Biochemist: This site sets a β-strand beside greasy helical surfaces and polar loops, so a binder has to shed water from hydrophobic patches without stranding polar groups. The target is the C-terminal region of a probable UDP-glucose 4-epimerase from the Bacillus cereus group.

Target sequence: MSLENYLYFYKKKYGMDYVVCRYSNPYGKYQNPLKKVGAINCFLYQHLSNKKINIRESARDYIYIDNLVEVTIQLSQFNHLNSCVYNIGSGKGLSLKRIIVELEKLTERKVDFICYRQKQENVQKIILNIDRVRRECNWEPKVDFKSGIRLNKLWIEEILYSIK

Starting 67-residue minibinder: MVKFYTKEEYKKLGLDALIVAEIDKENFEENKEKFIKELKKRLPEVEKDEDKPIIFFKGIKNEKLLK

Predicted starting complex, target first:
């Protein structure tokens, strides 16, 4: 039985309205940079630790975590929204090479990285269409990428100082 | 009332999701800060390679889905 069928059943039987959220790739506070999850946190930690970064080029929609918290609170509070599916993201694509460039600008220091070869036709570009949440909730992400990595750098630096 | 389901719990409900939470709208303001705190803890742990949604129930008709 599909997820949609279960949600429909629960709504009809118990009167439980629901919101389904498909989030893009979050980054920010509390994401462990030592796990191999979250390119932005991993790269920032590695760069600040003077480690070499290994990349295979890709592009994703990345969104700073505070934006996700804000919209999730809005979606959870309002009754005027029917039981719907919402894409939540920045609505913009960001490549790993572009992340490297922005890290160099942020830290004013070259990143030590190796970009491994990959087939261009295998590069998956996942950018969310966020038109529904924009229209129905009057919501846009408030923390853009430049602001988000600046905030994230401060948090990563606190981690680095605490482990030294 | 605010409840975040365990993976075991929401799998028993047939919900193939990353996060499942239940929010009682009538008491949301009393539990708002707890909800925000739990959400902030869980959102950074979401695996980017899983194409699974996050589900929030907003019902006030009944008690918990699991009785």
């Amino acid at each position: 039985m599909s997820l949609e069928n279960y949600l429909y059943f629960y709504k009809k039987k118990y009167g439980m309205d629901y919101v389904v959220c498909r989030y893009s790739n979050p980054y920010g506070k509390y994401q462990n940079p030592l796990k191999k999850v979250g390119a932005i946190n991993c790269f920032l930690y590695q760069h600040l630790s003077n480690k070499k970064i290994n990349i295979r080029e890709s592009a994703r929609d990345y969104i700073y975590i505070d934006n996700l918290v804000e919209v999730t609170i809005q979606l959870s509070q309002f009754n005027h929204l029917n039981s719907c599916v919402y894409n939540i993201g920045s609505g913009k694509g960001l490549s790993l090479k572009r992340i490297i460039v922005e890290l160099e600008k942020l830290t004013e220091r070259k990143v030590d990285f190796i970009c491994y070869r990959q087939k261009q036709e295998n590069v998956q570009k996942i950018i969310l269409n966020i038109d529904r949440v924009r229209r129905e909730c009057n919501w846009e992400p408030k923390v853009d990428f430049k602001s988000g990595i600046r905030l994230n750098k401060l948090w990563i630096e606190e981690i680095l100082y605490s482990i030294k | 009332m605010v409840k975040f389901y365990t993976k075991e719990e929401y799998k028993k409900l047939g919900l193939d999701a990353l996060i499942v939470a239940e929010i009682d709208k009538e008491n949301f303001e009393e539990n708002k800060e707890k909800f925000i705190k739990e959400l902030k803890k869980r959102l950074p742990e979401v695996e980017k390679d899983e194409d699974k949604p996050i589900i929030f129930f907003k019902g006030i008709k009944n008690e918990k889905l699991l009785k």

Structural biologist: Every structure and outcome here is computed, and none is measured. The starting model pairs the binder's third strand with the target's strand and lays its second helix across target I65, V69, T72 and I73. Each mutant is made from the best design so far and compared with it.

Biochemist: Take binder edits L43→Y, K52→D and K58→F. L43 rests against target Y23, I65 and L68, K52 has no lasting contact, and K58 hydrogen-bonds to the target backbone at D17, L75 and F78.

Structural biologist: That mutant ranks lower. The pose shifts, Y43 turns toward target P26 and Q31, and F58 pairs with target V19. Tyrosine may fit the leucine's hydrophobic niche poorly.

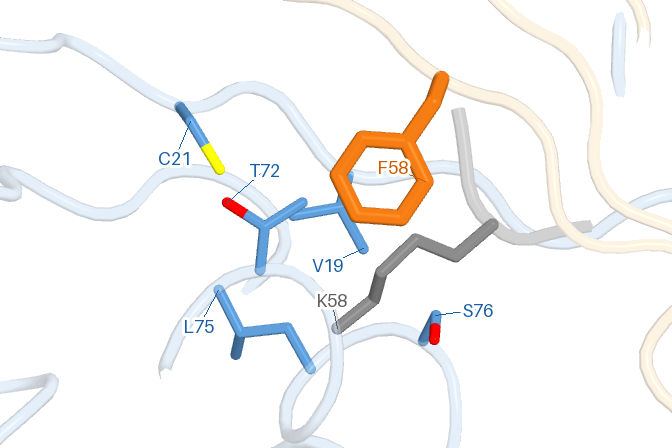
K58→F near target V19 and S76, with the old binder overlaid on the new pose, the old side chain gray, the new one orange and target residues blue. Each close-up shows one of several predicted models, with close polar atoms joined by dashes; a bond that most other predictions lack is treated as absent in the text.

Biochemist: What about L15→I, L39→F and F57→A? L15 touches target L3, L7 and Y10; L39, target V69 and T72; and F57, target L7, M16 and Y18.

Structural biologist: Predicted affinity is lower. F39 adds target L68, but I15 loses contact and A57 keeps only target M16. The combined loss of hydrophobic cover may be responsible.

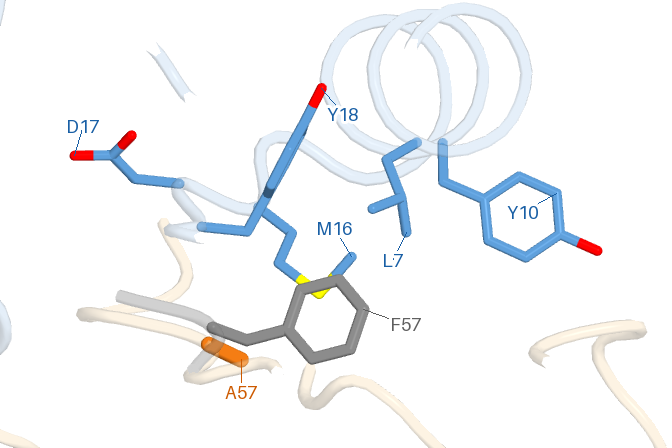
F57→A beside target L7, M16 and Y18.

Biochemist: Suppose K58→F comes with P44→K and L65→K. P44 meets target Y30 and Q31, and L65 lies against target Y10, Y14 and M16.

Structural biologist: The calculation favors this, and all three edits carry forward. In a shifted pose, F58 covers target V19, T72 and S76, K44 adds target I65, and K65 grazes target N79. The ring plausibly suits that partly nonpolar patch, but it also appeared in a disfavored mutant, so context matters.

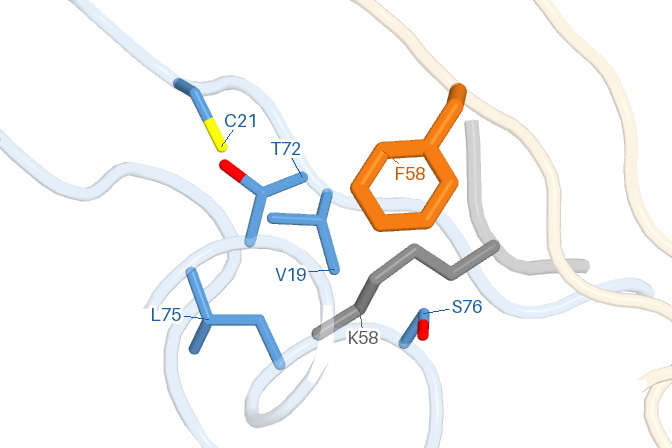
K58→F near target V19, T72 and S76, with the old binder overlaid on the new pose.

Biochemist: And E29→T, E47→Q and F56→Y? E29 hydrogen-bonds to target Q77, E47 touches target K35 and K36, and F56 sits against target C21, Y23 and T72.

Structural biologist: It underperforms in silico. Y56 keeps the same neighbors, T29 loses the hydrogen bond, and Q47 only skims the target. Weaker polar contacts or an awkwardly placed hydroxyl could explain it.

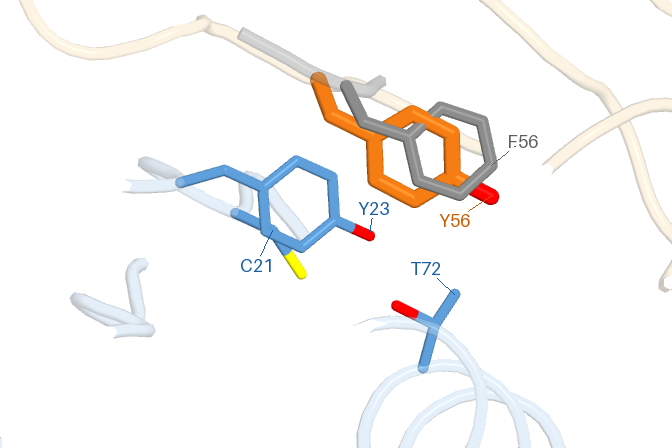
F56→Y among target C21, Y23 and T72.

Biochemist: How do K32→S, E50→L and P53→S fare? K32 touches target I73, E50 hydrogen-bonds to target N25, A39 and Y62, and P53 leans on target R22.

Structural biologist: They rank far lower. The pose moves, S32 loses contact, and L50 and S53 only brush the target. Leucine cannot replace a carboxylate's hydrogen bonds, and losing proline may loosen the loop.

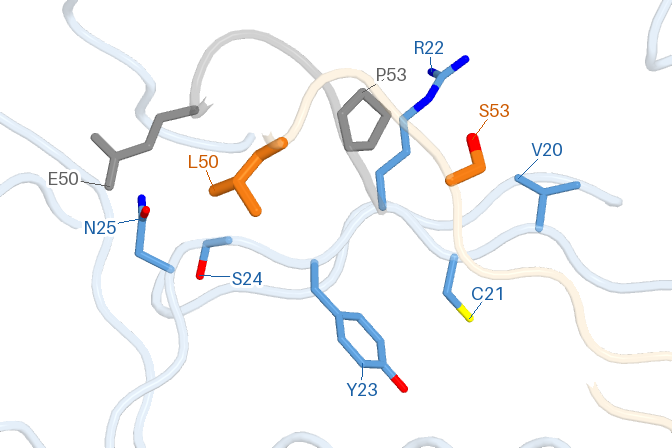
E50→L and P53→S along target V20 to N25, with the old binder overlaid on the new pose.

Biochemist: Consider L15→I, N27→T and K48→Y. L15 now touches target Y6, N27 has no steady partner, and K48 hydrogen-bonds to target N25.

Structural biologist: Predicted affinity is higher, so these edits stay. Y48 also bonds to target N25 while resting against P26 and V37, and binder E50 gains a bond to the backbone of target G38. Tyrosine, both polar and aromatic, is the likeliest contributor, since I15 and T27 make no lasting contact.

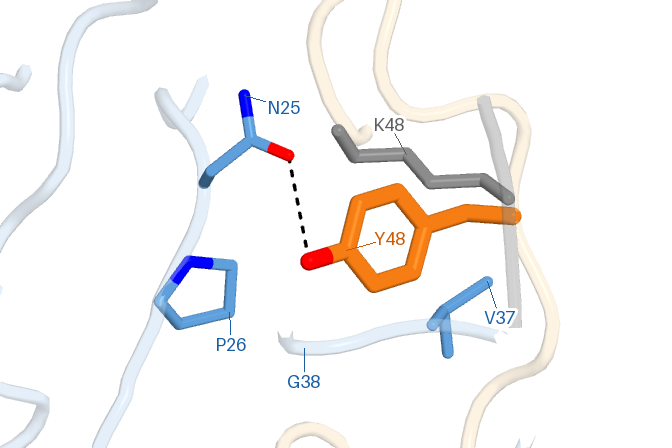
K48→Y beside target N25, P26 and V37.

Biochemist: What of I15→P, K40→F and N62→Q? Of the old residues, only K40 engages the target, through a salt bridge to D66 and contact with V69.

Structural biologist: The calculation strongly disfavors them. F40 swings toward target Y27, Y30 and I65, Q62 bonds to target D17, and P15 stays clear. The new contacts perhaps fail to repay the lost salt bridge.

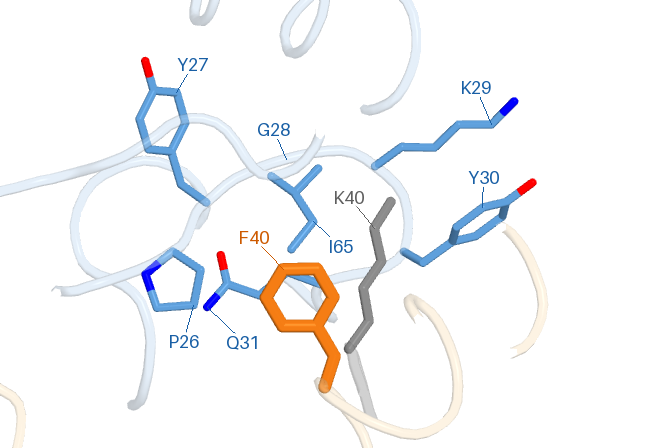
K40→F near target Y27, Y30 and I65, with the old binder overlaid on the new pose.

Biochemist: Then E50→S, I54→L and K65→R? E50 bonds to target N25, G38 and R60, I54 pairs with target Y23 and touches P26, and K65 now forms a salt bridge with target D17.

Structural biologist: Predicted affinity is much lower. S50 disengages, L54 pairs with target C21 instead, and R65 touches target G15 with no salt bridge. Serine is probably too short to stand in for glutamate, though the altered strand pairing could matter too.

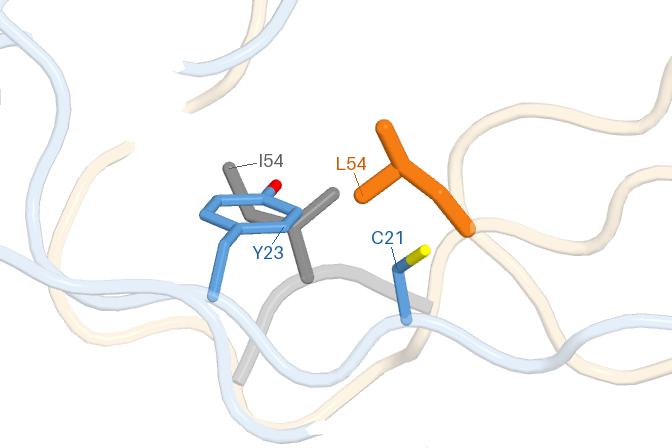
I54→L beside target C21 and Y23, with the old binder overlaid on the new pose.

Biochemist: How about I23→F, L43→A and F57→A? I23 touches target S76; L43, target Y23, I65 and L68; and F57, target L7 and Y18.

Structural biologist: This mutant underperforms badly in silico. F23 stays on target S76 and A57 meets target V20, but A43 hardly reaches the surface. With the tyrosine result, that suggests position 43 needs a medium-sized aliphatic group.

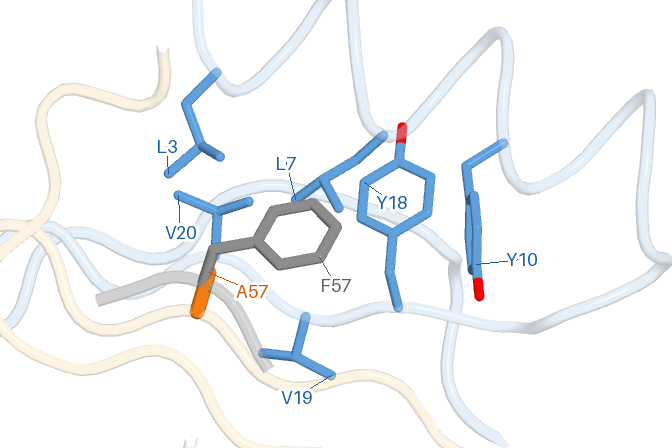
F57→A near target L7, Y18 and V20.

Biochemist: D16→Y, N62→K and K64→Q all replace loop residues with no steady target contact. What happens?

Structural biologist: The design ranks far lower. K62 grazes target D17, the other two remain unengaged, and binder E45 and E50 lose backbone bonds to the target. The edited residues' contacts don't explain so large a drop.

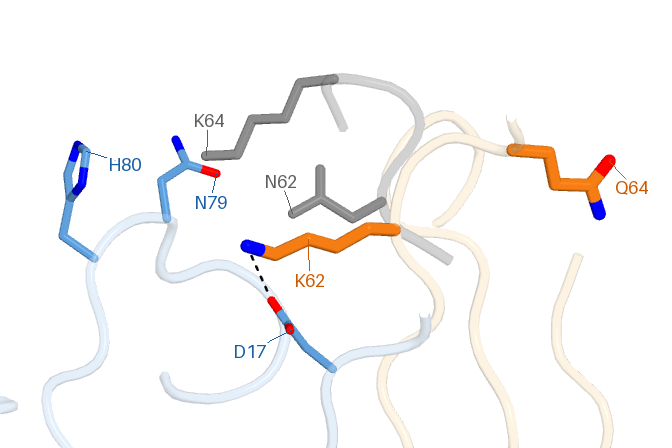
N62→K and K64→Q near target D17, N79 and H80.

Biochemist: In the second helix, take F28→S, E29→L and I36→L. F28 covers target I73, S76 and Q77, E29 bonds to target Q77, and I36 touches target V69 and I73.

Structural biologist: They are disfavored by the calculation. S28 and L29 lose contact, and L36 slides toward target I65 and D66. Uncovering the end of the target helix is a plausible cost.

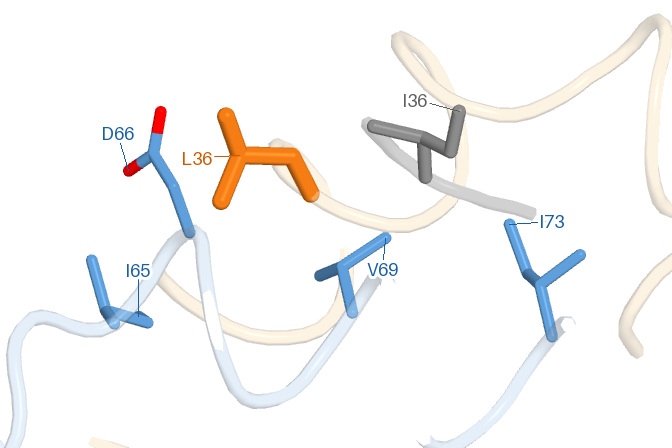
I36→L among target I65, D66, V69 and I73.

Biochemist: And G14→Q, K25→R and I55→T? G14 has no partner, K25 bonds to the backbone of target F78, and I55 lies against target R22.

Structural biologist: The ranking is essentially unchanged, and the edits are not kept. R25 preserves the bond, as another cationic donor can, while Q14 and T55 make only glancing contact.

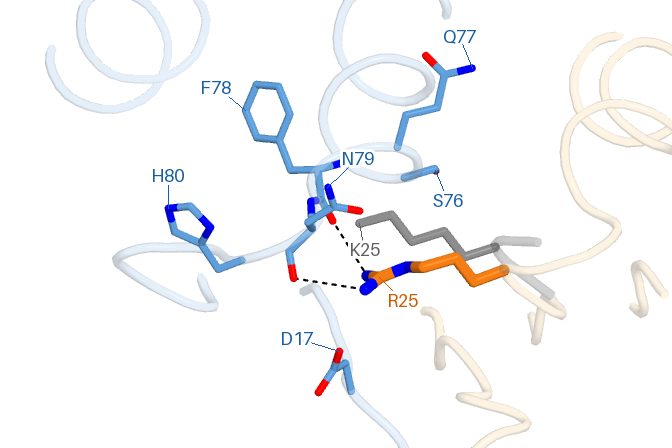
K25→R near target Q77, F78 and N79.

Biochemist: What about I15→L, L18→N and F57→A? Neither I15 nor L18 holds the target, while F57 touches target L7 and Y18.

Structural biologist: This outperforms the best design so far in silico and replaces it. L15 meets target Y6 and F9, A57 meets target Y6, and N18 stays free. A smaller residue 57 may let the leucine's loop settle onto the target helix. F57→A also appeared in two disfavored mutants, so any benefit seems to depend on its company.

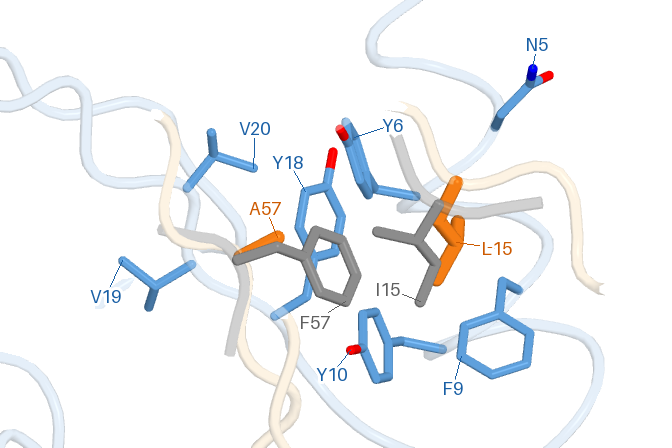
F57→A and I15→L near target Y6, F9 and Y10.

Biochemist: Consider D16→E, K25→E and I36→L. D16 now makes a backbone hydrogen bond with target Y6, K25 bonds to target F78 and N79, and I36 touches target V69 and I73.

Structural biologist: Predicted affinity is lower. L36 keeps its neighbors, but E16 and E25 lose their bonds. Unlike lysine or arginine, glutamate cannot donate to a backbone carbonyl, which may be the trouble at 25.

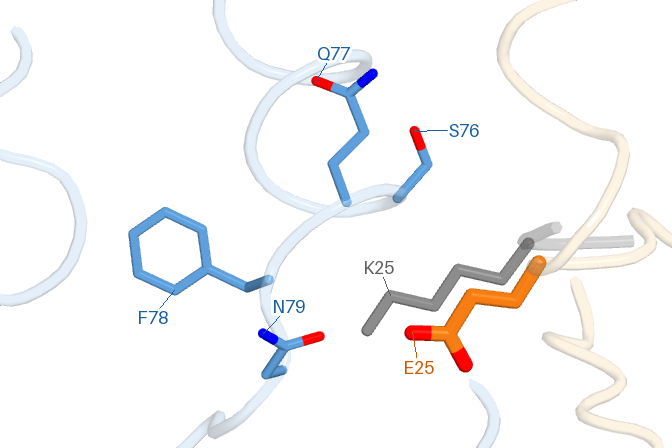
K25→E beside target Q77, F78 and N79.

Biochemist: How do Y5→F, A21→L and I55→M compare? Y5 skims target F9, A21 has a backbone bond to target Y10, and I55 touches target R22.

Structural biologist: They rank much lower. M55 still meets target R22, but F5 and L21 lose contact. Extra bulk at 21 may keep the binder's backbone from approaching target Y10.

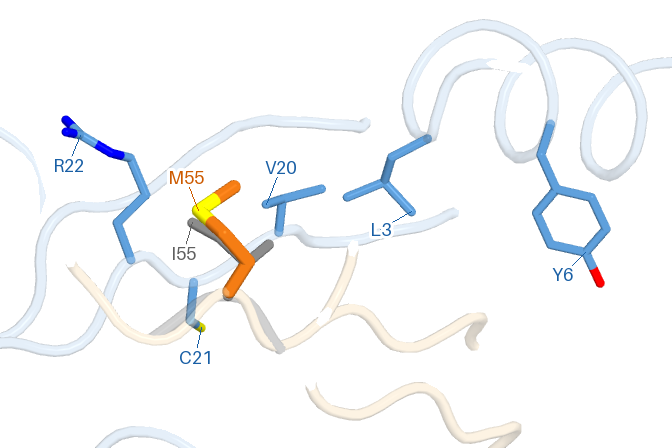
I55→M beside target V20, C21 and R22.

Biochemist: And E22→Y, E50→K and K61→P? E22 and K61 touch target M16, and E50 bonds to target N25, G38 and R60.

Structural biologist: The mutant is heavily disfavored by the calculation. The pose shifts, Y22 keeps its contact, P61 mostly withdraws, and K50 lands near target R60. Repulsion between those positive charges is a likely cost, and proline may disrupt the strand.

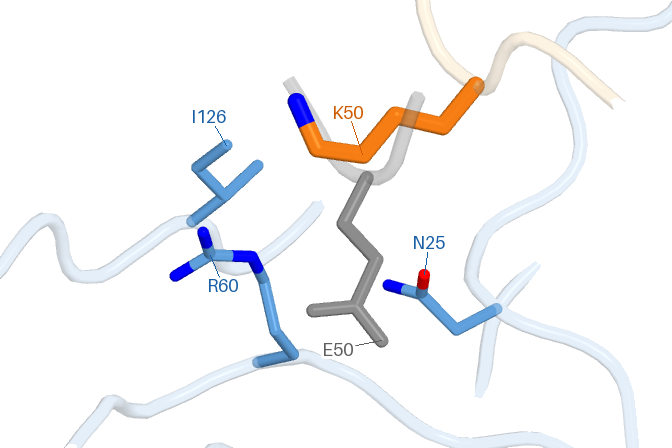
E50→K near target N25, R60 and I126, with the old binder overlaid on the new pose.

Biochemist: Suppose we take A21→I, P53→A and F56→S. A21 bonds to target Y10, P53 touches target R22, and F56 pairs with target C21 while covering Y23 and T72.

Structural biologist: Predicted affinity is far lower. In a shifted pose, I21 disengages and A53 scarcely reaches target R22. S56 keeps the pairing and bonds to target Y23 but leaves T72, suggesting that a hydrogen bond cannot replace the ring's cover.

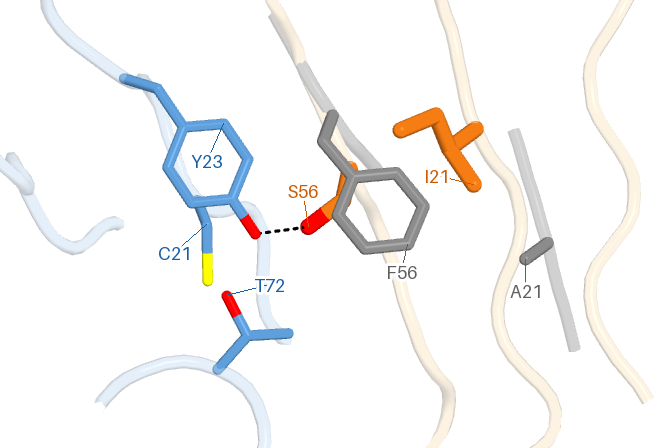
F56→S and A21→I, with target C21, Y23 and T72.

Biochemist: What of F28→Q, D51→M and F58→V? F28 touches target S76 and Q77, D51 forms a salt bridge with target R60, and F58 covers target V19, T72 and S76.

Structural biologist: That underperforms in silico. Q28 loses contact, M51 trades the salt bridge for a touch on target Q124, and V58 holds only target V19. Valine seems too short to span from strand to helix, though any of these losses could contribute.

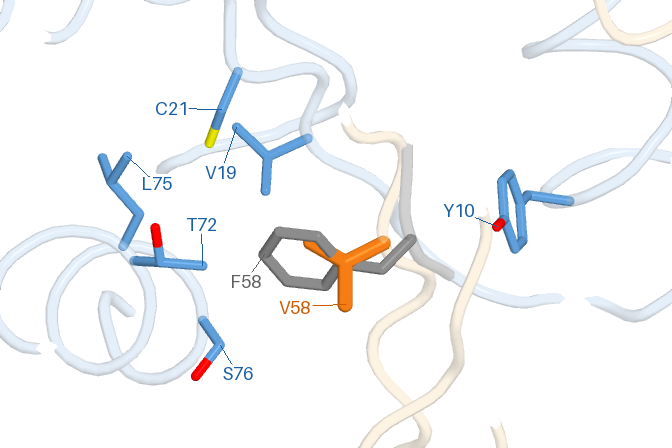
F58→V near target V19, T72 and S76.

Biochemist: Which design comes out on top?

Structural biologist: The one carrying N27→T, P44→K, K48→Y, K58→F, L65→K, L18→N and F57→A, with leucine restored at 15. It ranks far higher than the start, and its predicted interface is confident.

Final sequence: MVKFYTKEEYKKLGLDANIVAEIDKETFEENKEKFIKELKKRLKEVEYDEDKPIIFAFGIKNEKKLK

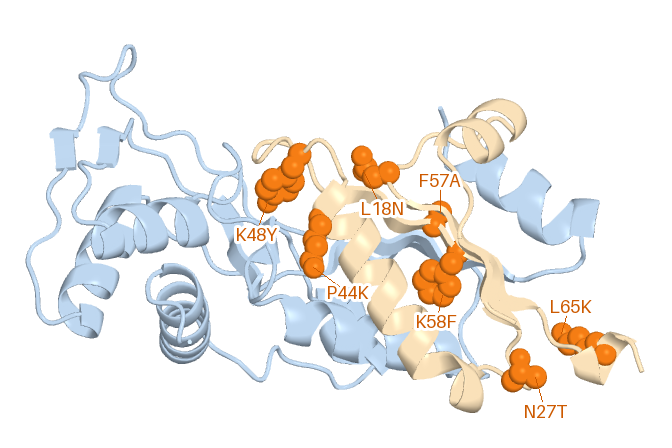
The final complex, with the target pale blue, the binder pale orange and side chains that differ from the start as orange spheres.

Biochemist: So what does this target want from a binder?

Structural biologist: Edits came in groups, so individual preferences are inferred. The predictions favor a strand whose residues 54, 56, 58 and 60 pair with target Y23, C21, V19 and D17, with phenylalanines at 56 and 58 reaching target T72. Alongside it, they favor hydrophobic binder residues F28, I36 and L43 over the target helix, and binder L15 with a small A57 against target Y6.

On the polar side, they favor tyrosine at 48 by target N25, acidic residues at 50 and 51 near target R60, lysine at 40 facing target D66, and a cationic donor at 25 for the backbone of target F78. They disfavor replacing binder E50 or P53, adding bulk at 21, resizing L43, and swapping the rings at 28 or 56 for polar side chains.